# A minibinder for a DUF1353 domain-containing protein

The target is a DUF1353 domain-containing protein from a Verrucomicrobiota bacterium, possibly a single domain of it: MSDQFLNELNLWCLSRQEAIAATGNANSPYFKLITPLQYRSTLLGGIIEVPKDFLSDLGSIPRTVWWWLSPDDYDISYPSVVHDYIYKQKGDLSAQQLPQKRVNRETADRVLREAMAAVGASGFRQTVVYNAVRTFGPRW

The starting binder has 78 residues: DADEEAAELEAQVDAALKKPPSDDTKEELIRLARRLLSIMVAAVRDAEANNDKGYENEYAEFLKLYIRASRAIQKMDQ

This is the structural model for those sequences.
Amino acid sequence: MSDQFLNELNLWCLSRQEAIAATGNANSPYFKLITPLQYRSTLLGGIIEVPKDFLSDLGSIPRTVWWWLSPDDYDISYPSVVHDYIYKQKGDLSAQQLPQKRVNRETADRVLREAMAAVGASGFRQTVVYNAVRTFGPRW
Amino acid sequence: DADEEAAELEAQVDAALKKPPSDDTKEELIRLARRLLSIMVAAVRDAEANNDKGYENEYAEFLKLYIRASRAIQKMDQ
């Protein structure tokens, strides 16, 4: 595990009924953080904390690259949760202890690439995934 | 053959990039970028399944085309 991720990612996979009850969305898998995930980011100037109970559908990551999102594959699983959090907040980081209170989509995507590098993902994988989210990621 | 497919996709990307910016040109570039992404993703998946580390060099040309198409799409979004 990277020195930049300060704790392990612990996810609960919601059943379809649980996902519908929580989000109204029947067509996406949802994952709930059962403990917080803390990532030290040079780009953000501090530690970003994805809080306990955050619901991620990994919607910031195109489905084409989802096979890399296994909990046992650190190349993208840990970075993608951080990335999805920033996207779900639409760049509003004011609840965090960070100098940047709001970031744009490009900064969020650079944080994803930074986090992938931090966990040892190859430059090829970093470049492919970064450009996938830049091009196909949802706008906000 | 990967070399032949890369040459065909390069011709298509080059042709699309010569067209004026438009919704149709953007959609064409999006289809090309998705195709390039799928090729590279499949290559990484196959390489990992076979413990093969050589995929980066083999697919470098696809990566270059993917970046070119992606950057053009991103510029159209500005």

The site is mostly helical. Binder helix 2 lies against target T64, W67, W68 and F136, while helix 3 runs along the target from S122 to R139. All structures here are computed, and effects on binding are estimated from those models, not measured.

Each step makes changes to the reference, the best design so far, which is initially the starting binder. Changed residues always belong to the binder, and the residues they contact belong to the target.

## Helix 2 and its partners on helix 3

Q: V41 rests on target T64, V65 and W67, and S70 on N131. What does V41Q+S70G do?

A: Predicted binding is greatly reduced, and the model finds no reliable pose. Glutamine brings a polar group into a largely nonpolar patch, and glycine tends to destabilize helices, so either could be responsible.

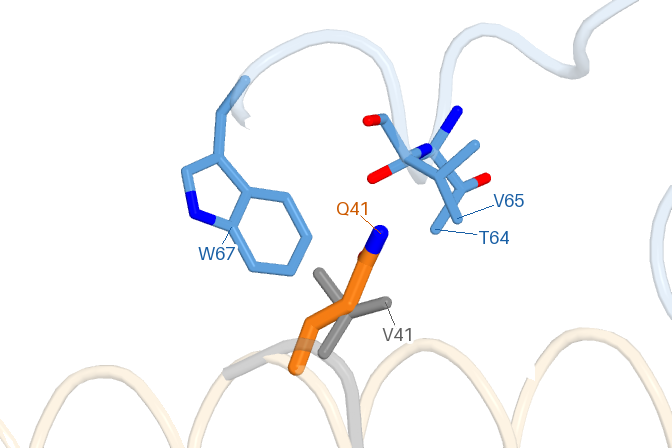
V41Q, laid onto the reference pose, beside target T64, V65 and W67, with the old side chain gray, the new one orange and target residues blue. The close-ups each come from a single predicted structure, whose polar contacts are dashed; the text follows the consensus of the predictions, so the two can differ.

Q: R34 lies against target F136, while E56 hydrogen-bonds to S122 and touches F124. How does R34A+E56R fare?

A: It ranks worse. A34 still meets F136, but R56 holds no lasting contact. Binder L37 gains A132 and S70 takes over the bond to T135 from Q74, while Y59 leaves F124 and L63 leaves T127. Arginine cannot accept a hydrogen bond as glutamate does, which may loosen this end of helix 3.

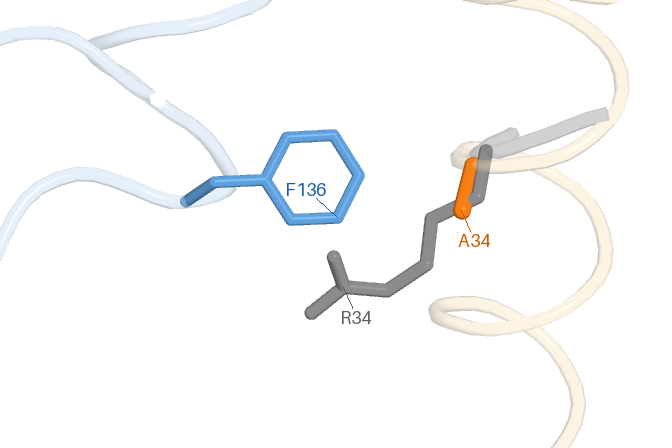
R34A beside target F136.

Q: L37 packs against target T64 and F136. What if L37A accompanies E56R, at the S122 and F124 contact?

A: The pair is predicted to be very damaging, with no dependable placement of the binder. E56R still allowed a pose in the previous step, so losing leucine's nonpolar bulk probably adds to the harm.

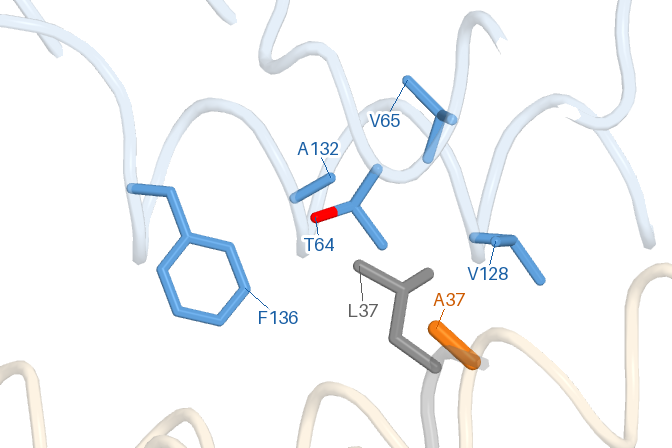
L37A among target T64, V65, V128, A132 and F136.

Q: V44 sits against target W68 and F124, and E56 against S122 and F124. What follows from V44M+E56L?

A: Predicted binding is much weaker, and the pose is uncertain. Methionine may be too long for the space by the aromatic rings, and leucine cannot hydrogen-bond to S122.

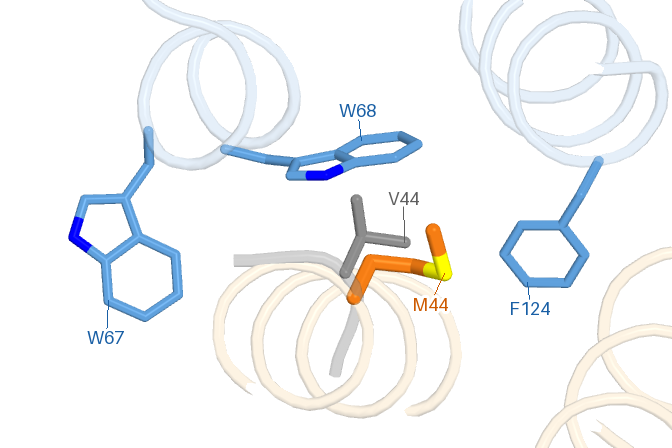
V44M beside target W67, W68 and F124.

Q: I67 touches target T127, and E56 bonds to S122. What is the effect of E56S+I67F?

A: This design ranks far worse and yields no trustworthy complex. Serine may be too short to reach S122, and a phenyl ring may crowd the surface around T127.

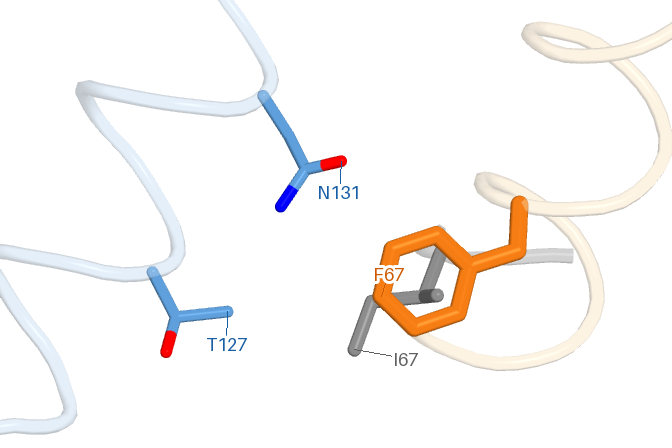
I67F beside target T127 and N131.

Q: L37V+E56R keeps a branched side chain where L37 meets target T64 and F136, and again replaces the partner of S122. What happens?

A: It is expected to hurt badly, as the binder finds no convincing pose. Valine is shorter than leucine and less suited to a helix. Together with L37A, this suggests that leucine's reach matters, though both variants also carry E56R.

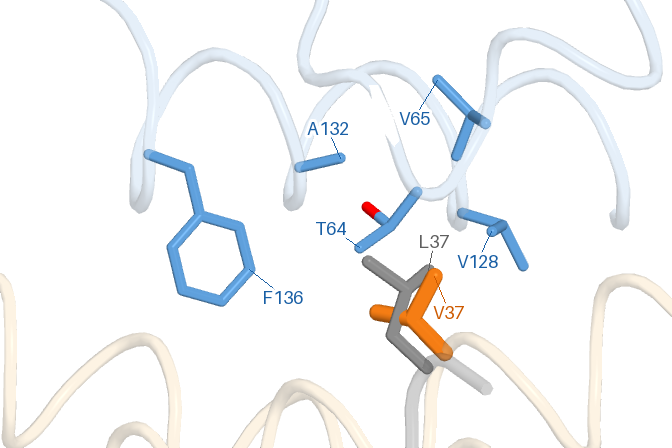
L37V among target T64, V65, V128, A132 and F136.

Q: V41 contacts target T64, V65 and W67, and E56 contacts S122 and F124. How does V41I+E56L compare with the reference?

A: Predicted binding drops sharply, and the complex is poorly defined. Isoleucine adds just one carbon, which could matter in a tight space, but E56L also appeared in an earlier loss.

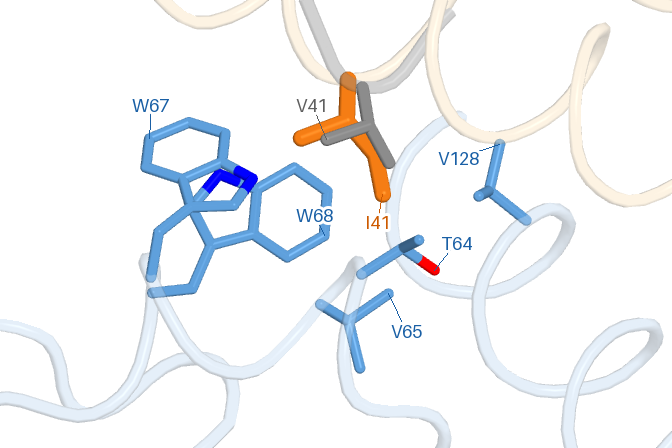
V41I among target T64, V65, W67, W68 and V128.

Q: I73 rests on target T135. What happens in V41I+I73E, which also revisits the contact with T64, V65 and W67?

A: The ranking is far worse, again without a reliable pose, although E56 is intact. Suspicion of V41I grows, but putting a charge at position 73 could also be costly.

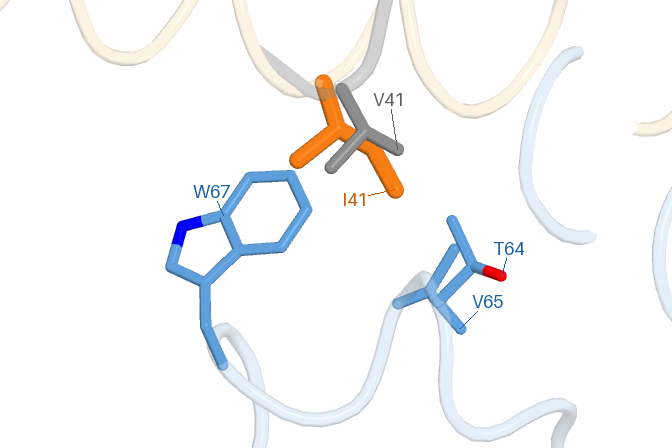
V41I, laid onto the reference pose, beside target T64, V65 and W67.

## The surface from F124 to F136

Q: I30 only grazes target F136. Y66 lies on V128 and N131 and hydrogen-bonds to the backbone of V128 and A132. What does I30V+Y66S do?

A: Predicted binding is improved, and this design becomes the reference. V30 packs against F136, while S66 hardly reaches N131. Binder L37 gains A132, S70 bonds to T135, and Q74 switches its bond from T135 to R134; I73 loses its packing on T135. Removing the large ring may let the helices settle more closely, although the two changes are not tested apart.

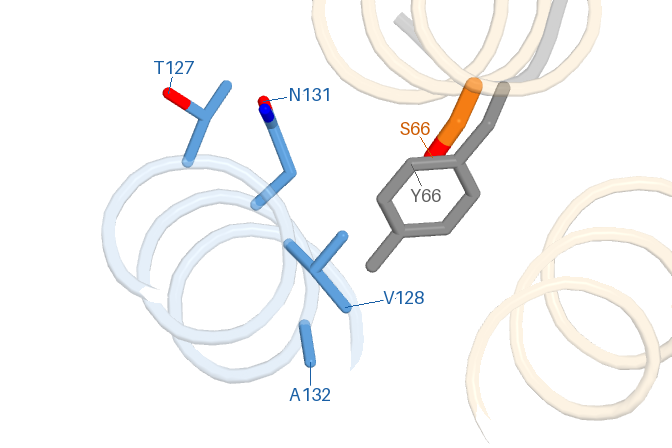
Y66S beside target T127, V128, N131 and A132.

Q: E48 forms a salt bridge with target R125, and L63 covers F124, T127 and V128. What about E48N+L63H?

A: Predicted binding is much weaker. N48 has no persistent partner, and H63 touches and hydrogen-bonds to T127 but leaves F124 and V128. The new bond probably cannot repay the loss of a charge pair and nonpolar packing.

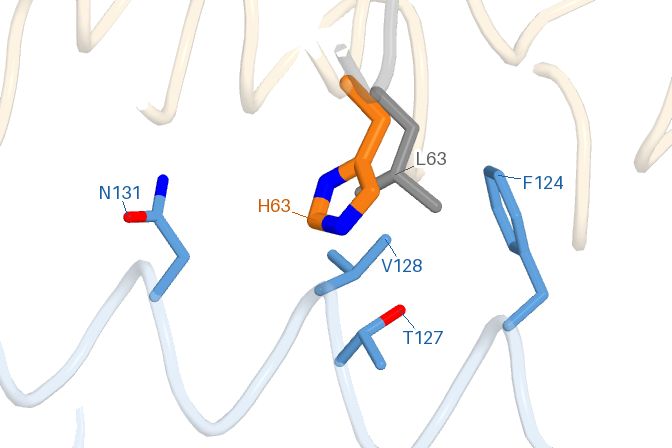
L63H among target F124, T127, V128 and N131.

Q: R45 lies on target W67, and L63 on F124, T127 and V128. How does R45K+L63A rank?

A: It ranks far worse. K45 keeps the W67 contact, whereas A63 loses its hold on the target. The gap left by leucine is the likelier cause, in line with the previous step.

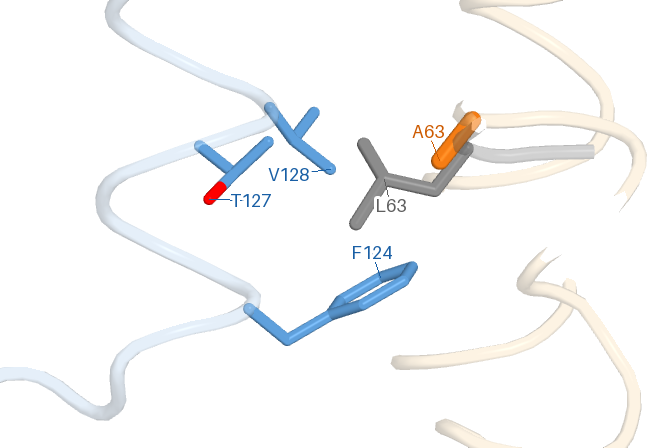
L63A beside target F124, T127 and V128.

Q: R34 packs against target F136, and I67 now only brushes T127 and N131. What comes of R34K+I67T?

A: The pair is predicted to be advantageous and is carried into the reference. K34 retains F136, and T67 hydrogen-bonds to N131. Binder E56 regains its bond to S122, while V41 loses T64. A small hydroxyl side chain plausibly suits the amide of N131 better than a hydrocarbon does, though R34K may contribute.

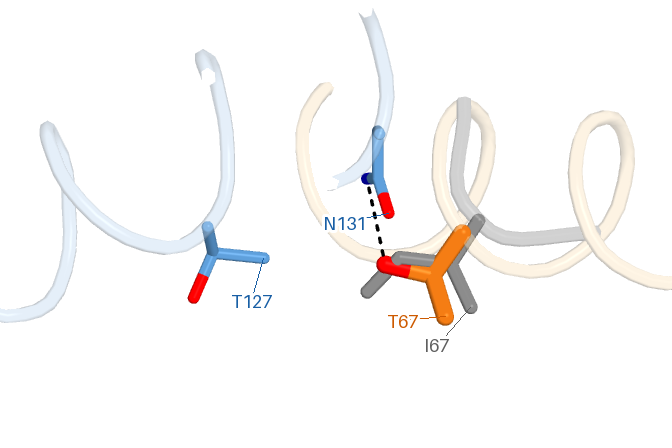
I67T beside target T127 and N131.

Q: In this reference S66 hydrogen-bonds to target N131, and Q74 both bonds to and lies against R134. What does S66L+Q74N do?

A: Predicted binding is reduced. L66 touches N131 without bonding, while N74 bonds to R105, R139 and the backbone of R134. Binder A33 gains F136, but M40 leaves F124 and V128, and E56 loses its S122 bond. Bulk at position 66 may push the helices out of place.

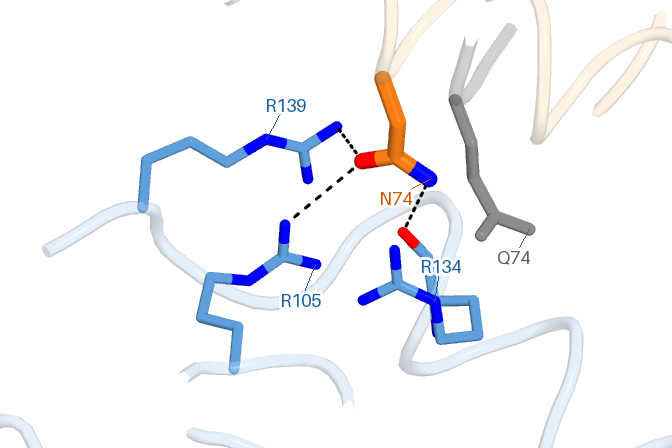
Q74N beside target R105, R134 and R139.

Q: V30 now barely reaches target F136, and E56 engages S122 and F124. What is the result of V30E+E56N?

A: These changes are expected to hurt considerably. E30 remains marginal and binder A33 picks up F136, but N56 makes no stable contact. The shorter, uncharged asparagine probably cannot replace glutamate here, though a charge near F136 may also be unfavorable.

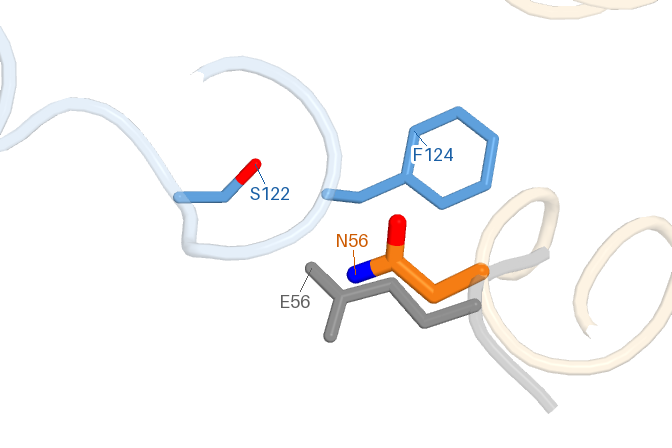
E56N beside target S122 and F124.

## The tryptophan patch and the T135 region

Q: V44 contacts target W68, F124 and R125, and R45 lies on W67. What does V44A+R45K do?

A: Predicted binding is stronger, and both changes join the reference. A44 touches only W68, while K45 packs against W67 and W68 and bonds to the W67 backbone. Binder V41 recovers T64, and E48 adds a bond to W68. A smaller residue at 44 may let helix 2 approach the tryptophans, which would fit the V44M result. K45 serving well here also points to L63A as the earlier culprit.

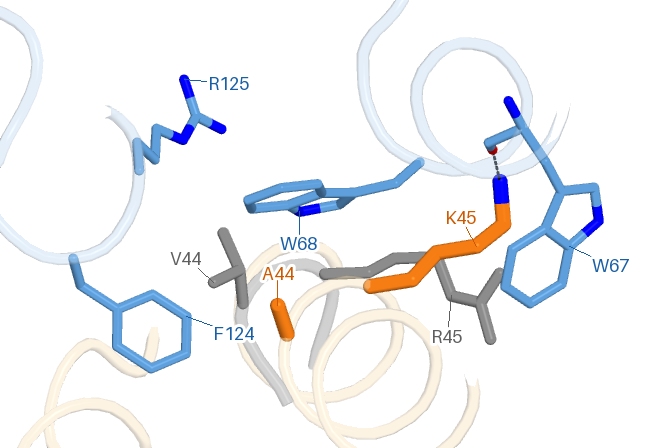
V44A+R45K beside target W67, W68, F124 and R125.

Q: S66 hydrogen-bonds to target N131, and S70 touches N131 and bonds to T135. How does S66L+S70V fare?

A: The design ranks far worse. Both new side chains rest on N131, but neither can hydrogen-bond. Binder M40 also loses V128, and Q74 its bond to R134. This polar stretch appears to favor small hydroxyl groups over larger hydrocarbons.

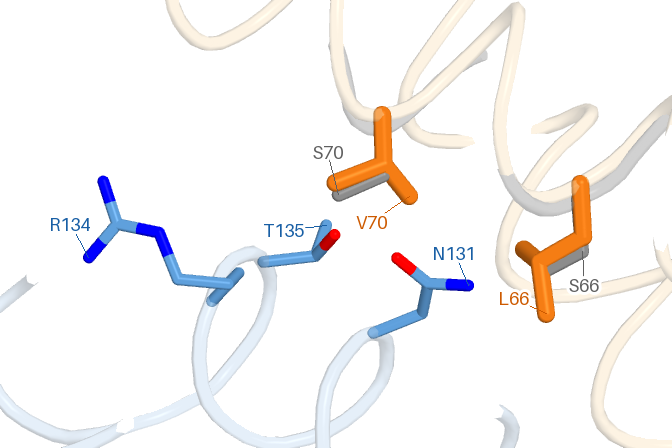
S66L+S70V beside target N131, R134 and T135.

Q: A42 only skims target W67, and Q74 bonds to and packs against R134. What is the effect of A42R+Q74N?

A: Predicted binding is essentially unchanged, so the reference stays. R42 remains peripheral. N74 bonds to R105 and to the side chain and backbone of R134, while binder S70 loses its packing on N131. Extra hydrogen bonds bring no evident gain. Since Q74N is tolerated here, S66L is the likelier cause of the loss with S66L+Q74N.

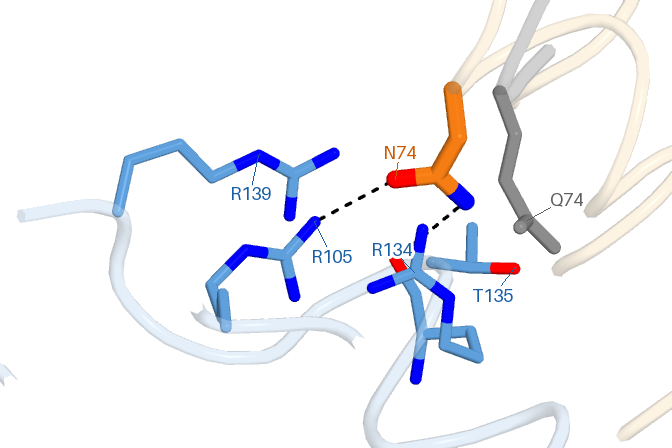
Q74N beside target R105, R134, T135 and R139.

Q: A42 and I73 make only slight contact with target W67 and T135, respectively. What does A42L+I73N do?

A: The pair is predicted to be highly damaging, and no reliable pose emerges. Such faint contacts do not explain the loss. Asparagine may weaken helix 3, or I73 may support the binder's own fold.

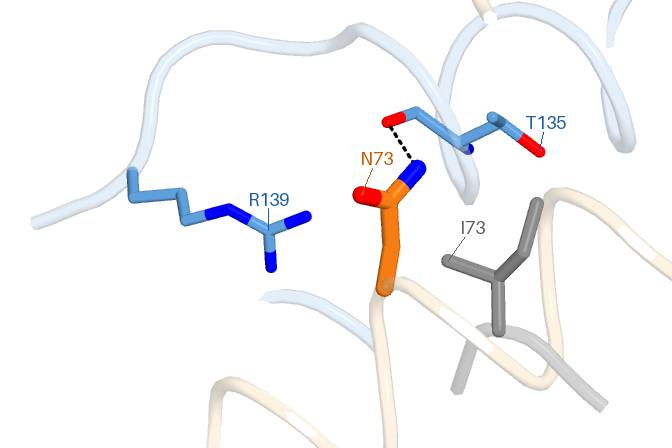
I73N beside target T135 and R139.

## What the target asks of a binder

The best design carries I30V+R34K+V44A+R45K+Y66S+I67T. It ranks far better than the start, and its interface is predicted with confidence: DADEEAAELEAQVDAALKKPPSDDTKEELVRLAKRLLSIMVAAAKDAEANNDKGYENEYAEFLKLSTRASRAIQKMDQ

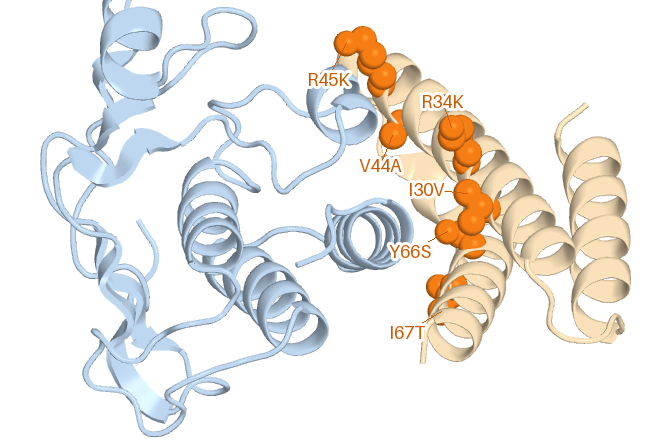
The whole final complex, with the target pale blue, the binder pale orange and the side chains that differ from the start as orange spheres.

Because the changes come in pairs, preferences at single positions are inferences. The predictions favor a closely fitted nonpolar center: binder L37 against target T64, A132 and F136, V41 against T64 and the tryptophans, and L63 against F124, T127 and V128. Binder M40, Y55 and Y59 also cover target F124, but are never varied. Beside the tryptophans, a small residue at 44 with lysine at 45 is favored, and lysine at 34 is compatible with target F136.

Around this center, the models favor matched polar groups. Binder E48 pairs with target R125 and W68, E56 with S122, and the untested D77 with R139. Small hydroxyl side chains at 66, 67 and 70 suit target N131 and T135, and an amide at 74 suits R134.

The predictions argue against shrinking binder L37 or L63, enlarging V41 or position 44, and placing bulky hydrophobic residues opposite target N131. They also favor keeping binder E56 and I73, since every design that replaces either one ranks worse.